Researcher: Which surface does this 80-residue minibinder cover? Its target is a bacterial DinB-like domain-containing protein.

Target: MDLKEFFLKQKEAIRGRTRQVTQLIRTEHMNWRPEKDALSVGEMLRHLWHSEEGVRRVALKGDFSYYEKRIPLGLRAVFGTPGPLEEELNQLERVHSETLAAVANFPPELWDEVRVREELGFRRKVAVILLGINEHEIHHRAQLMTYLRILGTPVPEAVARR

Starting binder: MKVTLEDFEKFFEKYKGKKFEEFELFEGFISYFILLEFDDYDDDDIDEFIDEFYEKFGPHVIADLDGDAEDNFFFSIFLK

The predicted pose of the binder on its target:
């Protein structure tokens, strides 16, 4: 399987299980956080799709403007205040679909290109940056499952299986 | 003990042709991704493989398994 096909299939598989986790989220969960400095459930959903959009721009276009404008604002200010649950979930689906389409149309020979921004200490191949989208989703999906368990929402074994 | 890329390759190679047809490894930003291609399997075979993986590597890794509709399994391994 070539790397583009791998990425696209992997992203669909990861998102399938993410949907199983996010369908357990209720509106009353959105403002909950385990501690003062942690992302809330809603902030985590918003972070996922904003981050994917920003990382995709770096990978496919070499466009660091999203990060250059947002890093000075701090973590929570970077992505703003979450909207209603349904709207955050719709953005997750929109950005997911956009990434699949953009990567499907991206020339495979450019996957070895290196994106560099010295001011940010960033130097990575496109391939690694794109796979980082999937790594990031796995990471926060695990945090959301932990949040839901703390909130007393059962996570089915088939969803939690590692 | 420090777990290496070679340890994972040796483990997956042991089961190639027995539990899955092929495996491919990709290095991510902070993890390793292994594609497992099953040809003719049942859920018990996958569960046994996952149990054996965690028995050997569980103290050293955090891992996730994601499947697609074509019975490809994307095994994601983050080193502790």
């Amino acid at each position: 399987m070539d790397l583009k096909e791998f990425f696209l299939k992997q992203k669909e598989a990861i998102r399938g299980r993410t949907r199983q986790v996010t369908q357990l989220i209720r509106t009353e969960h959105m403002n909950w956080r385990p501690e003062k400095d942690a992302l809330s459930v809603g902030e985590m959903l918003r972070h996922l799709w904003h981050s994917e959009e920003g990382v995709r721009r770096v990978a496919l276009k070499g466009d660091f403007s999203y990060y250059e404008k947002r890093i000075p604002l701090g973590l929570r200010a970077v992505f703003g205040t979450p909207g209603p649950l349904e709207e955050e979930l719709n953005q997750l689906e929109r950005v997911h679909s956009e990434t699949l389409a953009a990567v499907a149309n991206f020339p495979p020979e450019l996957w070895d290109e290196v994106r560099v921004r010295e001011e940010l200490g960033f130097r990575r191949k496109v391939a690694v940056i794109l796979l980082g989208i999937n790594e990031h989703e796995i990471h926060h999906r695990a945090q959301l499952m932990t949040y839901l368990r703390i909130l007393g929402t059962p996570v089915p074994e088939a969803v939690a299986r590692r | 003990m420090k777990v290496t890329l070679e340890d994972f390759e040796k483990f997956f190679e042991k089961y190639k042709g027995k539990k899955f047809e092929e495996f491919e490894l990709f290095e991510g930003f902070i993890s390793y991704f292994i594609l497992l291609e099953f040809d003719d399997y049942d859920d018990d075979d996958i569960d046994e493989f996952i149990d054996e993986f965690y028995e050997k590597f569980g103290p050293h890794v955090i891992a996730d398994l994601d499947g697609d509709a074509e019975d490809n399994f994307f095994f994601s391994i983050f080193l502790k």

Modeller: It covers a mostly helical face, with the target's F6, A13, L131 and I138 among charged residues such as R17, E135 and R141, and it reaches both ends of the chain. All structures here are predicted, and the binding verdicts are computed from their interfaces rather than measured. Each variant is built on the best design so far and compared with it.

Researcher: Does F29E+I30F weaken the interaction?

Modeller: No, it is predicted to tighten, and both mutations are kept. In this binder loop, E29 preserves phenylalanine's contacts with the target's R124 and V128 and adds a salt bridge to R124. F30 keeps a backbone hydrogen bond to the target's E135 and now also rests against it. Either addition could help.

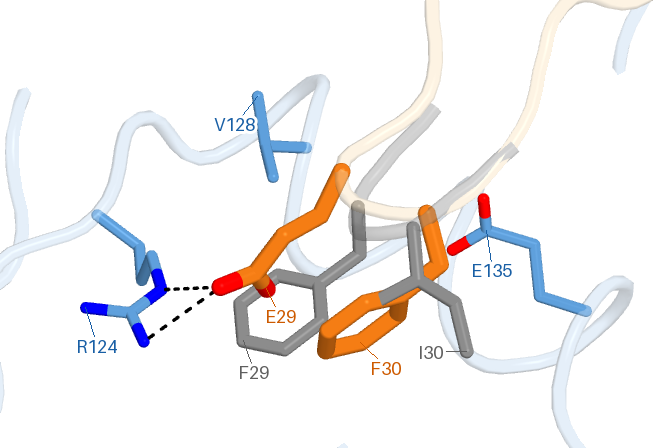
F29E+I30F near the target's R124, V128 and E135, with old side chains gray, new ones orange and target residues blue. Here and below, any dashes link polar atoms that lie close in one sampled model; the description keeps to bonds found in a majority of the models.

Researcher: Is E24I+D51E+D68E+F73W tighter, looser or the same?

Modeller: Much looser in the prediction, with no reliable placement of the binder, so it is dropped. In the first strand, E24 hydrogen-bonds to the backbone of the target's M1, which an isoleucine side chain cannot do. The other three positions had little or no target contact, but their mutations could disturb the fold, so the cause stays open.

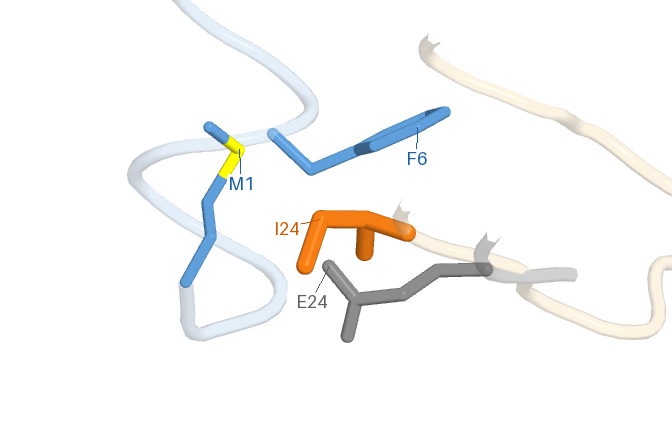
E24I beside the target's M1 and F6.

Researcher: Is E29W+S31K a gain or a loss?

Modeller: Seemingly a large loss in predicted binding, and neither is kept. W29 reaches the target's F122, I129 and G132 but gives up the R124 salt bridge. K31 loses serine's side-chain hydrogen bond to the target's E135, and the binder's F78 slips off that glutamate too. A new salt bridge from the binder's D47 to R162 does not rescue it. Perhaps the two long side chains disturb the loop's fit.

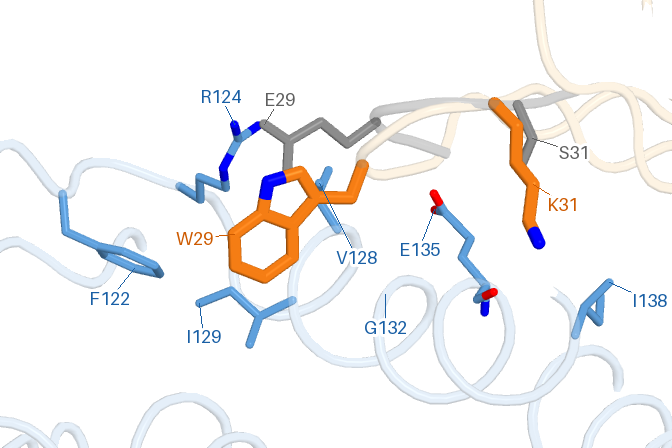
E29W+S31K with the target's F122, R124, I129, G132 and E135.

Researcher: Does F26L+F30S+D64E weaken binding?

Modeller: Yes, in the model it does, so the best design so far stands. L26, in the first strand, still meets the target's L3 and F6. E64, in the third, still pairs with R17 and R141. S30 keeps its backbone bond to E135 but no longer lies against it. Losing two aromatic rings may thin the packing, though no mutation is isolated.

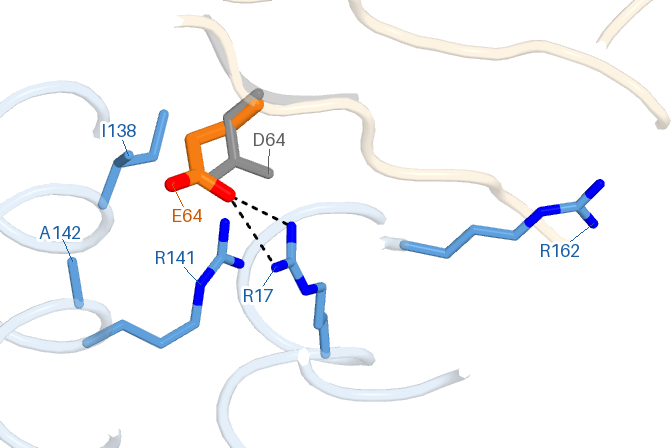
D64E near the target's R17, I138 and R141.

Researcher: What is the verdict on L35F+I46V+F75L?

Modeller: Tighter, as predicted, and all three carry forward. Only position 35, in the second strand, has steady target contacts, meeting M1 and F6 before and after. A ring may cover that hydrophobic patch more fully, but V46 in the second helix and L75 in the fourth strand could act through the fold.

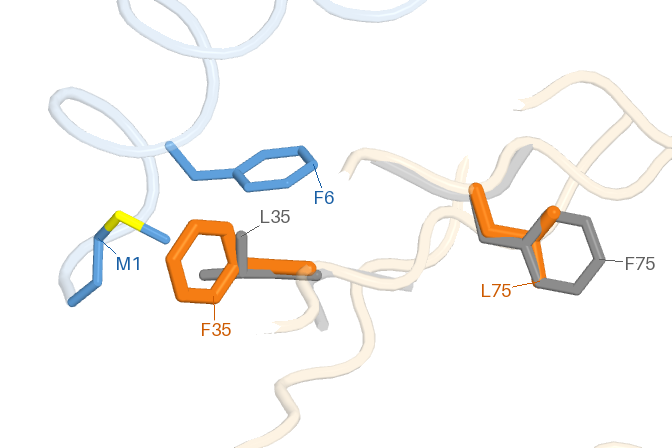
L35F+F75L, with the target's M1 and F6.

Researcher: Does G28A count as a gain or a loss?

Modeller: A predicted gain, and it is kept. The loop glycine only grazed the target's L131 and E135, whereas alanine sits against both. This lone mutation wins even though the binder's E29 loses its backbone bond to E135, S31 loses packing there, and Y54 loses packing with R162. The methyl group probably fills a small gap and may also stiffen the loop.

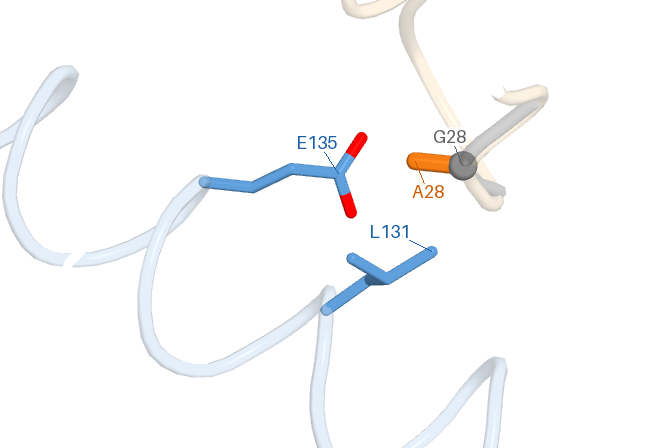
G28A next to the target's L131 and E135.

Researcher: Does E24D+L65Q weaken the interaction?

Modeller: No, the predicted interaction is essentially unaffected, and the pair is set aside. D24 keeps the hydrogen bond to the target's M1 and adds some packing. Q65, in the third strand, keeps its backbone bond to R17 and gains a hydrogen bond to the backbone of R162. That is the target's last residue, so it may be too mobile to reward the extra bond.

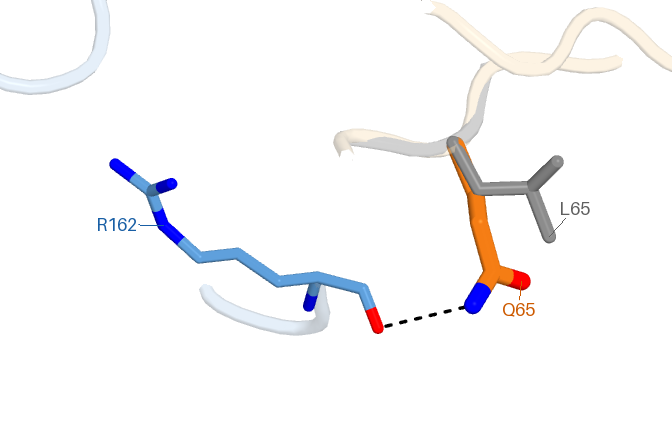
L65Q beside the target's R162.

Researcher: Tighter, looser or the same for A28E+F33L+D47K+D64N?

Modeller: Predicted to be far looser, with no trustworthy bound arrangement, and it is discarded. E28 puts an acid where alanine touched the target's L131 and acidic E135. L33 removes a second-strand ring that spanned F6, Q10, L131 and E135. K47 and N64 remove the negative charges that paired with R161, and with R17 and R141, respectively. Any of these could contribute.

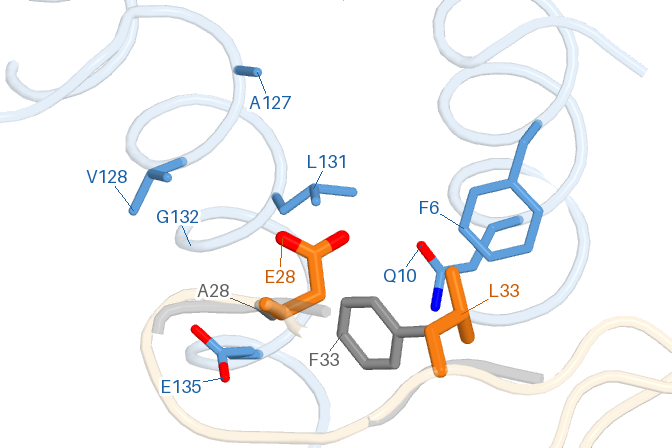
F33L+A28E laid onto the earlier design's pose, near the target's F6, Q10, L131 and E135.

Researcher: Is A28E+F74L a gain or a loss?

Modeller: A large predicted loss, again without a dependable docking, so it is dropped. In the fourth strand, F74 lay across the target's F6, K9, Q10 and A13, and leucine offers less surface. A28E appears in both of these failures, which suggests crowding or repulsion near the target's E135, but each also removes an interface phenylalanine.

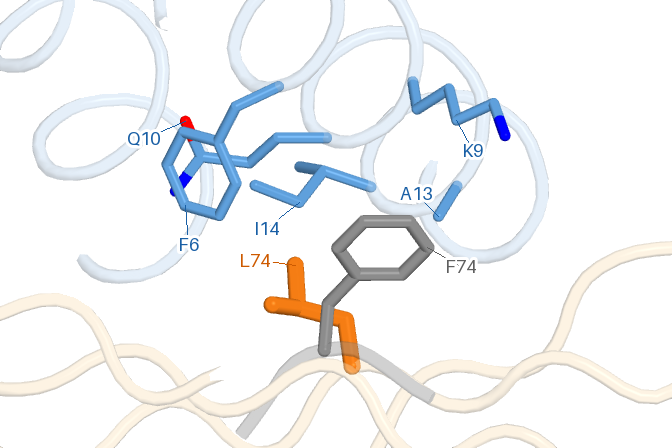
F74L with the target's F6, K9, Q10 and A13.

Researcher: Does E29N+E37F weaken binding?

Modeller: No, computed binding hardly changes, and neither is adopted. N29 gives up the salt bridge to the target's R124 but hydrogen-bonds to E135 and the backbone of V128. Position 37, in the second strand, has no lasting target contact either way. The new bonds may compensate, so that salt bridge seems replaceable.

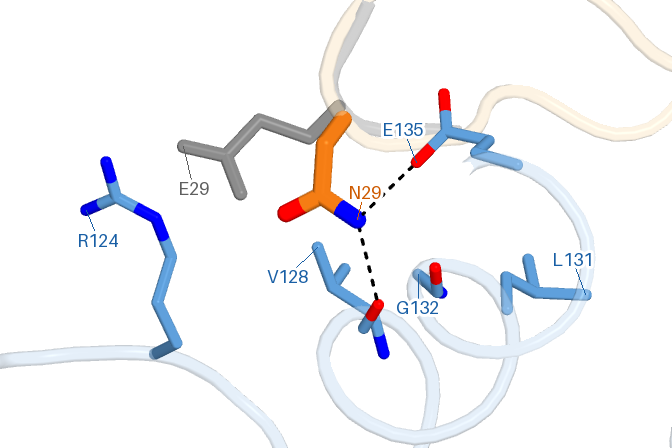
E29N near the target's R124, V128 and E135.

Researcher: What is the verdict on E24D+D47K?

Modeller: Tighter in the prediction, making it the best design so far. D24 keeps the bond to the backbone of the target's M1, while K47, in the second helix, loses the salt bridge to R161 and finds no replacement. These contacts don't explain the gain, and E24D brought none when paired with L65Q. Still, the R161 bridge looks dispensable.

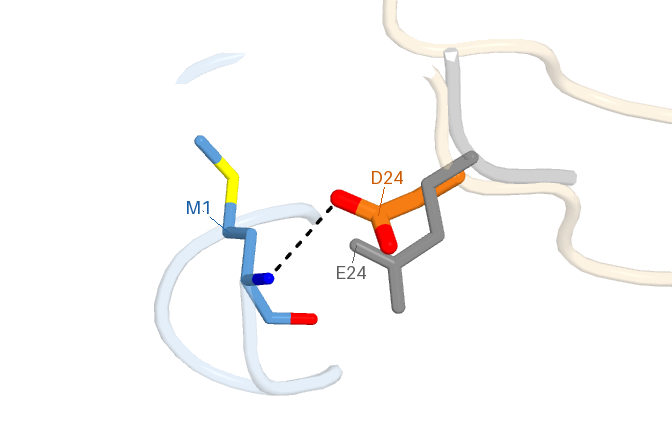
E24D beside the target's M1.

Researcher: Gain or loss for L25I+K47D+E48D+G67S?

Modeller: Seemingly a gain in modelled binding, and all four are kept. Position 47 returns to aspartate without regaining its salt bridge. Positions 25 and 48 also lack steady target contacts. In the third strand, G67 brushed the target's A13 and R162, and serine brushes only A13. The contacts offer no explanation, so the effect may lie within the binder.

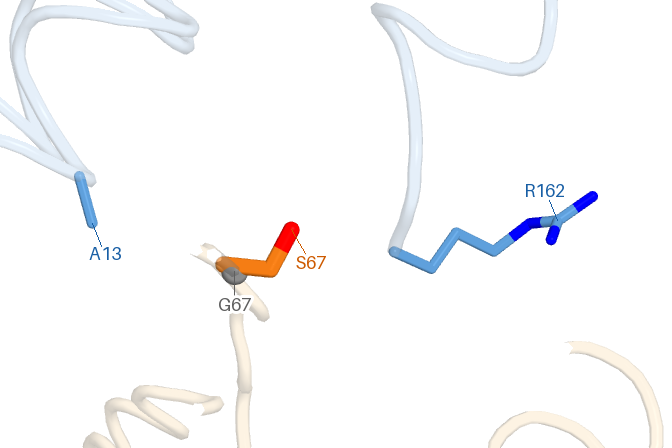
G67S near the target's A13 and R162.

Researcher: Does L65E weaken the interaction?

Modeller: Yes, it is predicted to, so leucine stays. The backbone bond to the target's R17 survives, and glutamate gains no salt bridge despite the nearby arginines. Since glutamine was tolerated here alongside E24D, the trouble may be an unpaired charge between the binder's own D64 and D66.

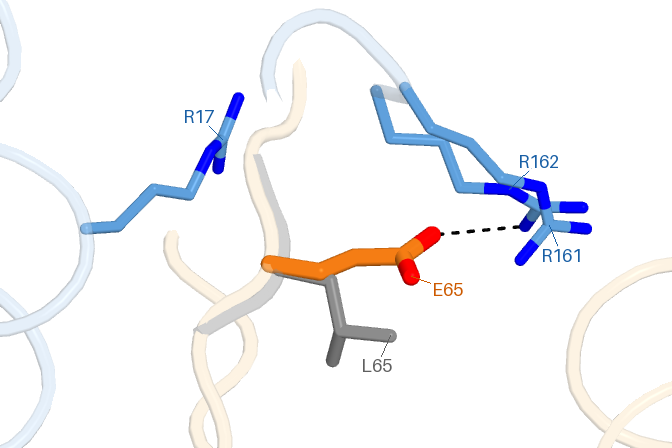
L65E with the target's R17, R161 and R162.

Researcher: Is I62V+F78W tighter, looser or the same?

Modeller: About the same in the model, and it is not carried forward. Position 62, in the third strand, makes no steady target contact. In the fourth strand, F78 touched the target's E135 and I138, while tryptophan touches only I138. The larger ring seems to fit without adding anything.

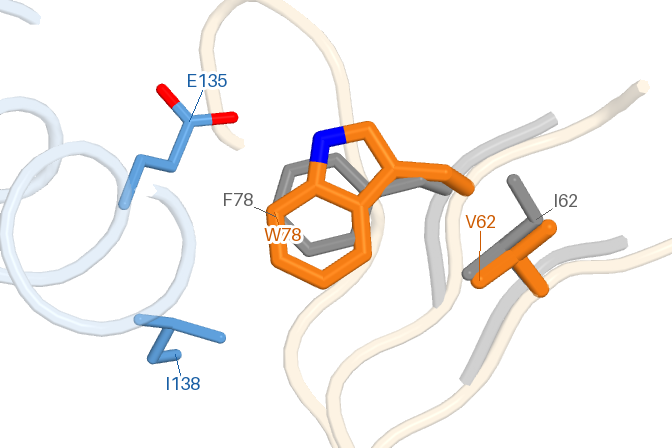
F78W+I62V, with the target's E135 and I138.

Researcher: Is K18E+D64A a gain or a loss?

Modeller: Seemingly neither, a predicted wash, so the best design so far stands. Loop position 18 has no stable target contact. A64 loses the salt bridges to the target's R17 and R141 and only skims I138 and R141. The binder's D66 pairs with the same arginines, which may explain the tolerance, although K18E could be masking a cost.

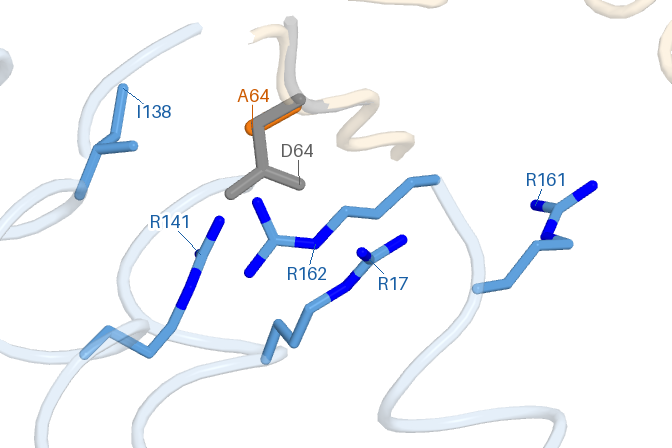
D64A near the target's R17, I138 and R141.

Researcher: Which design is best overall?

Modeller: The one completed by L25I+K47D+E48D+G67S. It also carries E24D, G28A, F29E, I30F, L35F, I46V and F75L. Its modelled interface is confident, and its predicted binding is far better than the starting design's.

Final binder: MKVTLEDFEKFFEKYKGKKFEEFDIFEAEFSYFIFLEFDDYDDDDVDDFIDEFYEKFGPHVIADLDSDAEDNFFLSIFLK

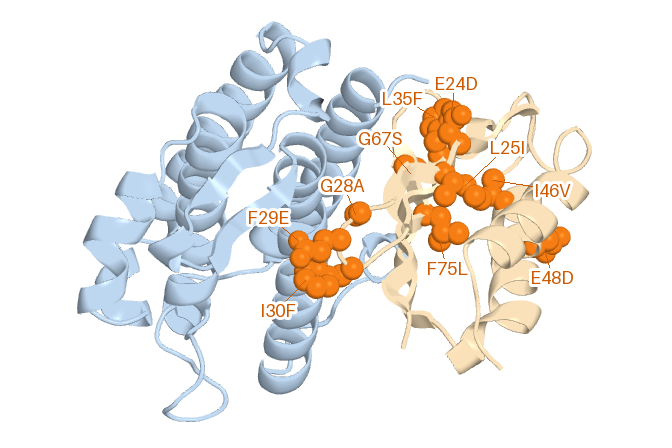
The final complex, with the target pale blue, the binder pale orange and side chains that differ from the start as orange spheres.

Researcher: What does this target want from a binder?

Modeller: The predictions favor aromatic cover around the target's F6, supplied by the binder's F26, F33, F35 and F74, with F78 against I138. In the binder loop by E135, they favor a small alanine at 28, glutamate or asparagine at 29, phenylalanine at 30 and a hydrogen-bonding serine at 31. Binder acids supply polar links: D24 to the backbone of M1, E70 to K9, and D66 to R17 and R141, with D64 apparently optional.

They disfavor glutamate at binder position 65. More tentatively, since these mutations came in groups, they disfavor glutamate at 28, isoleucine at 24, bulky side chains at 29 and 31 together, and shrinking the interface phenylalanines. Extra bonds to the target's tail, R161 and R162, show no clear predicted benefit.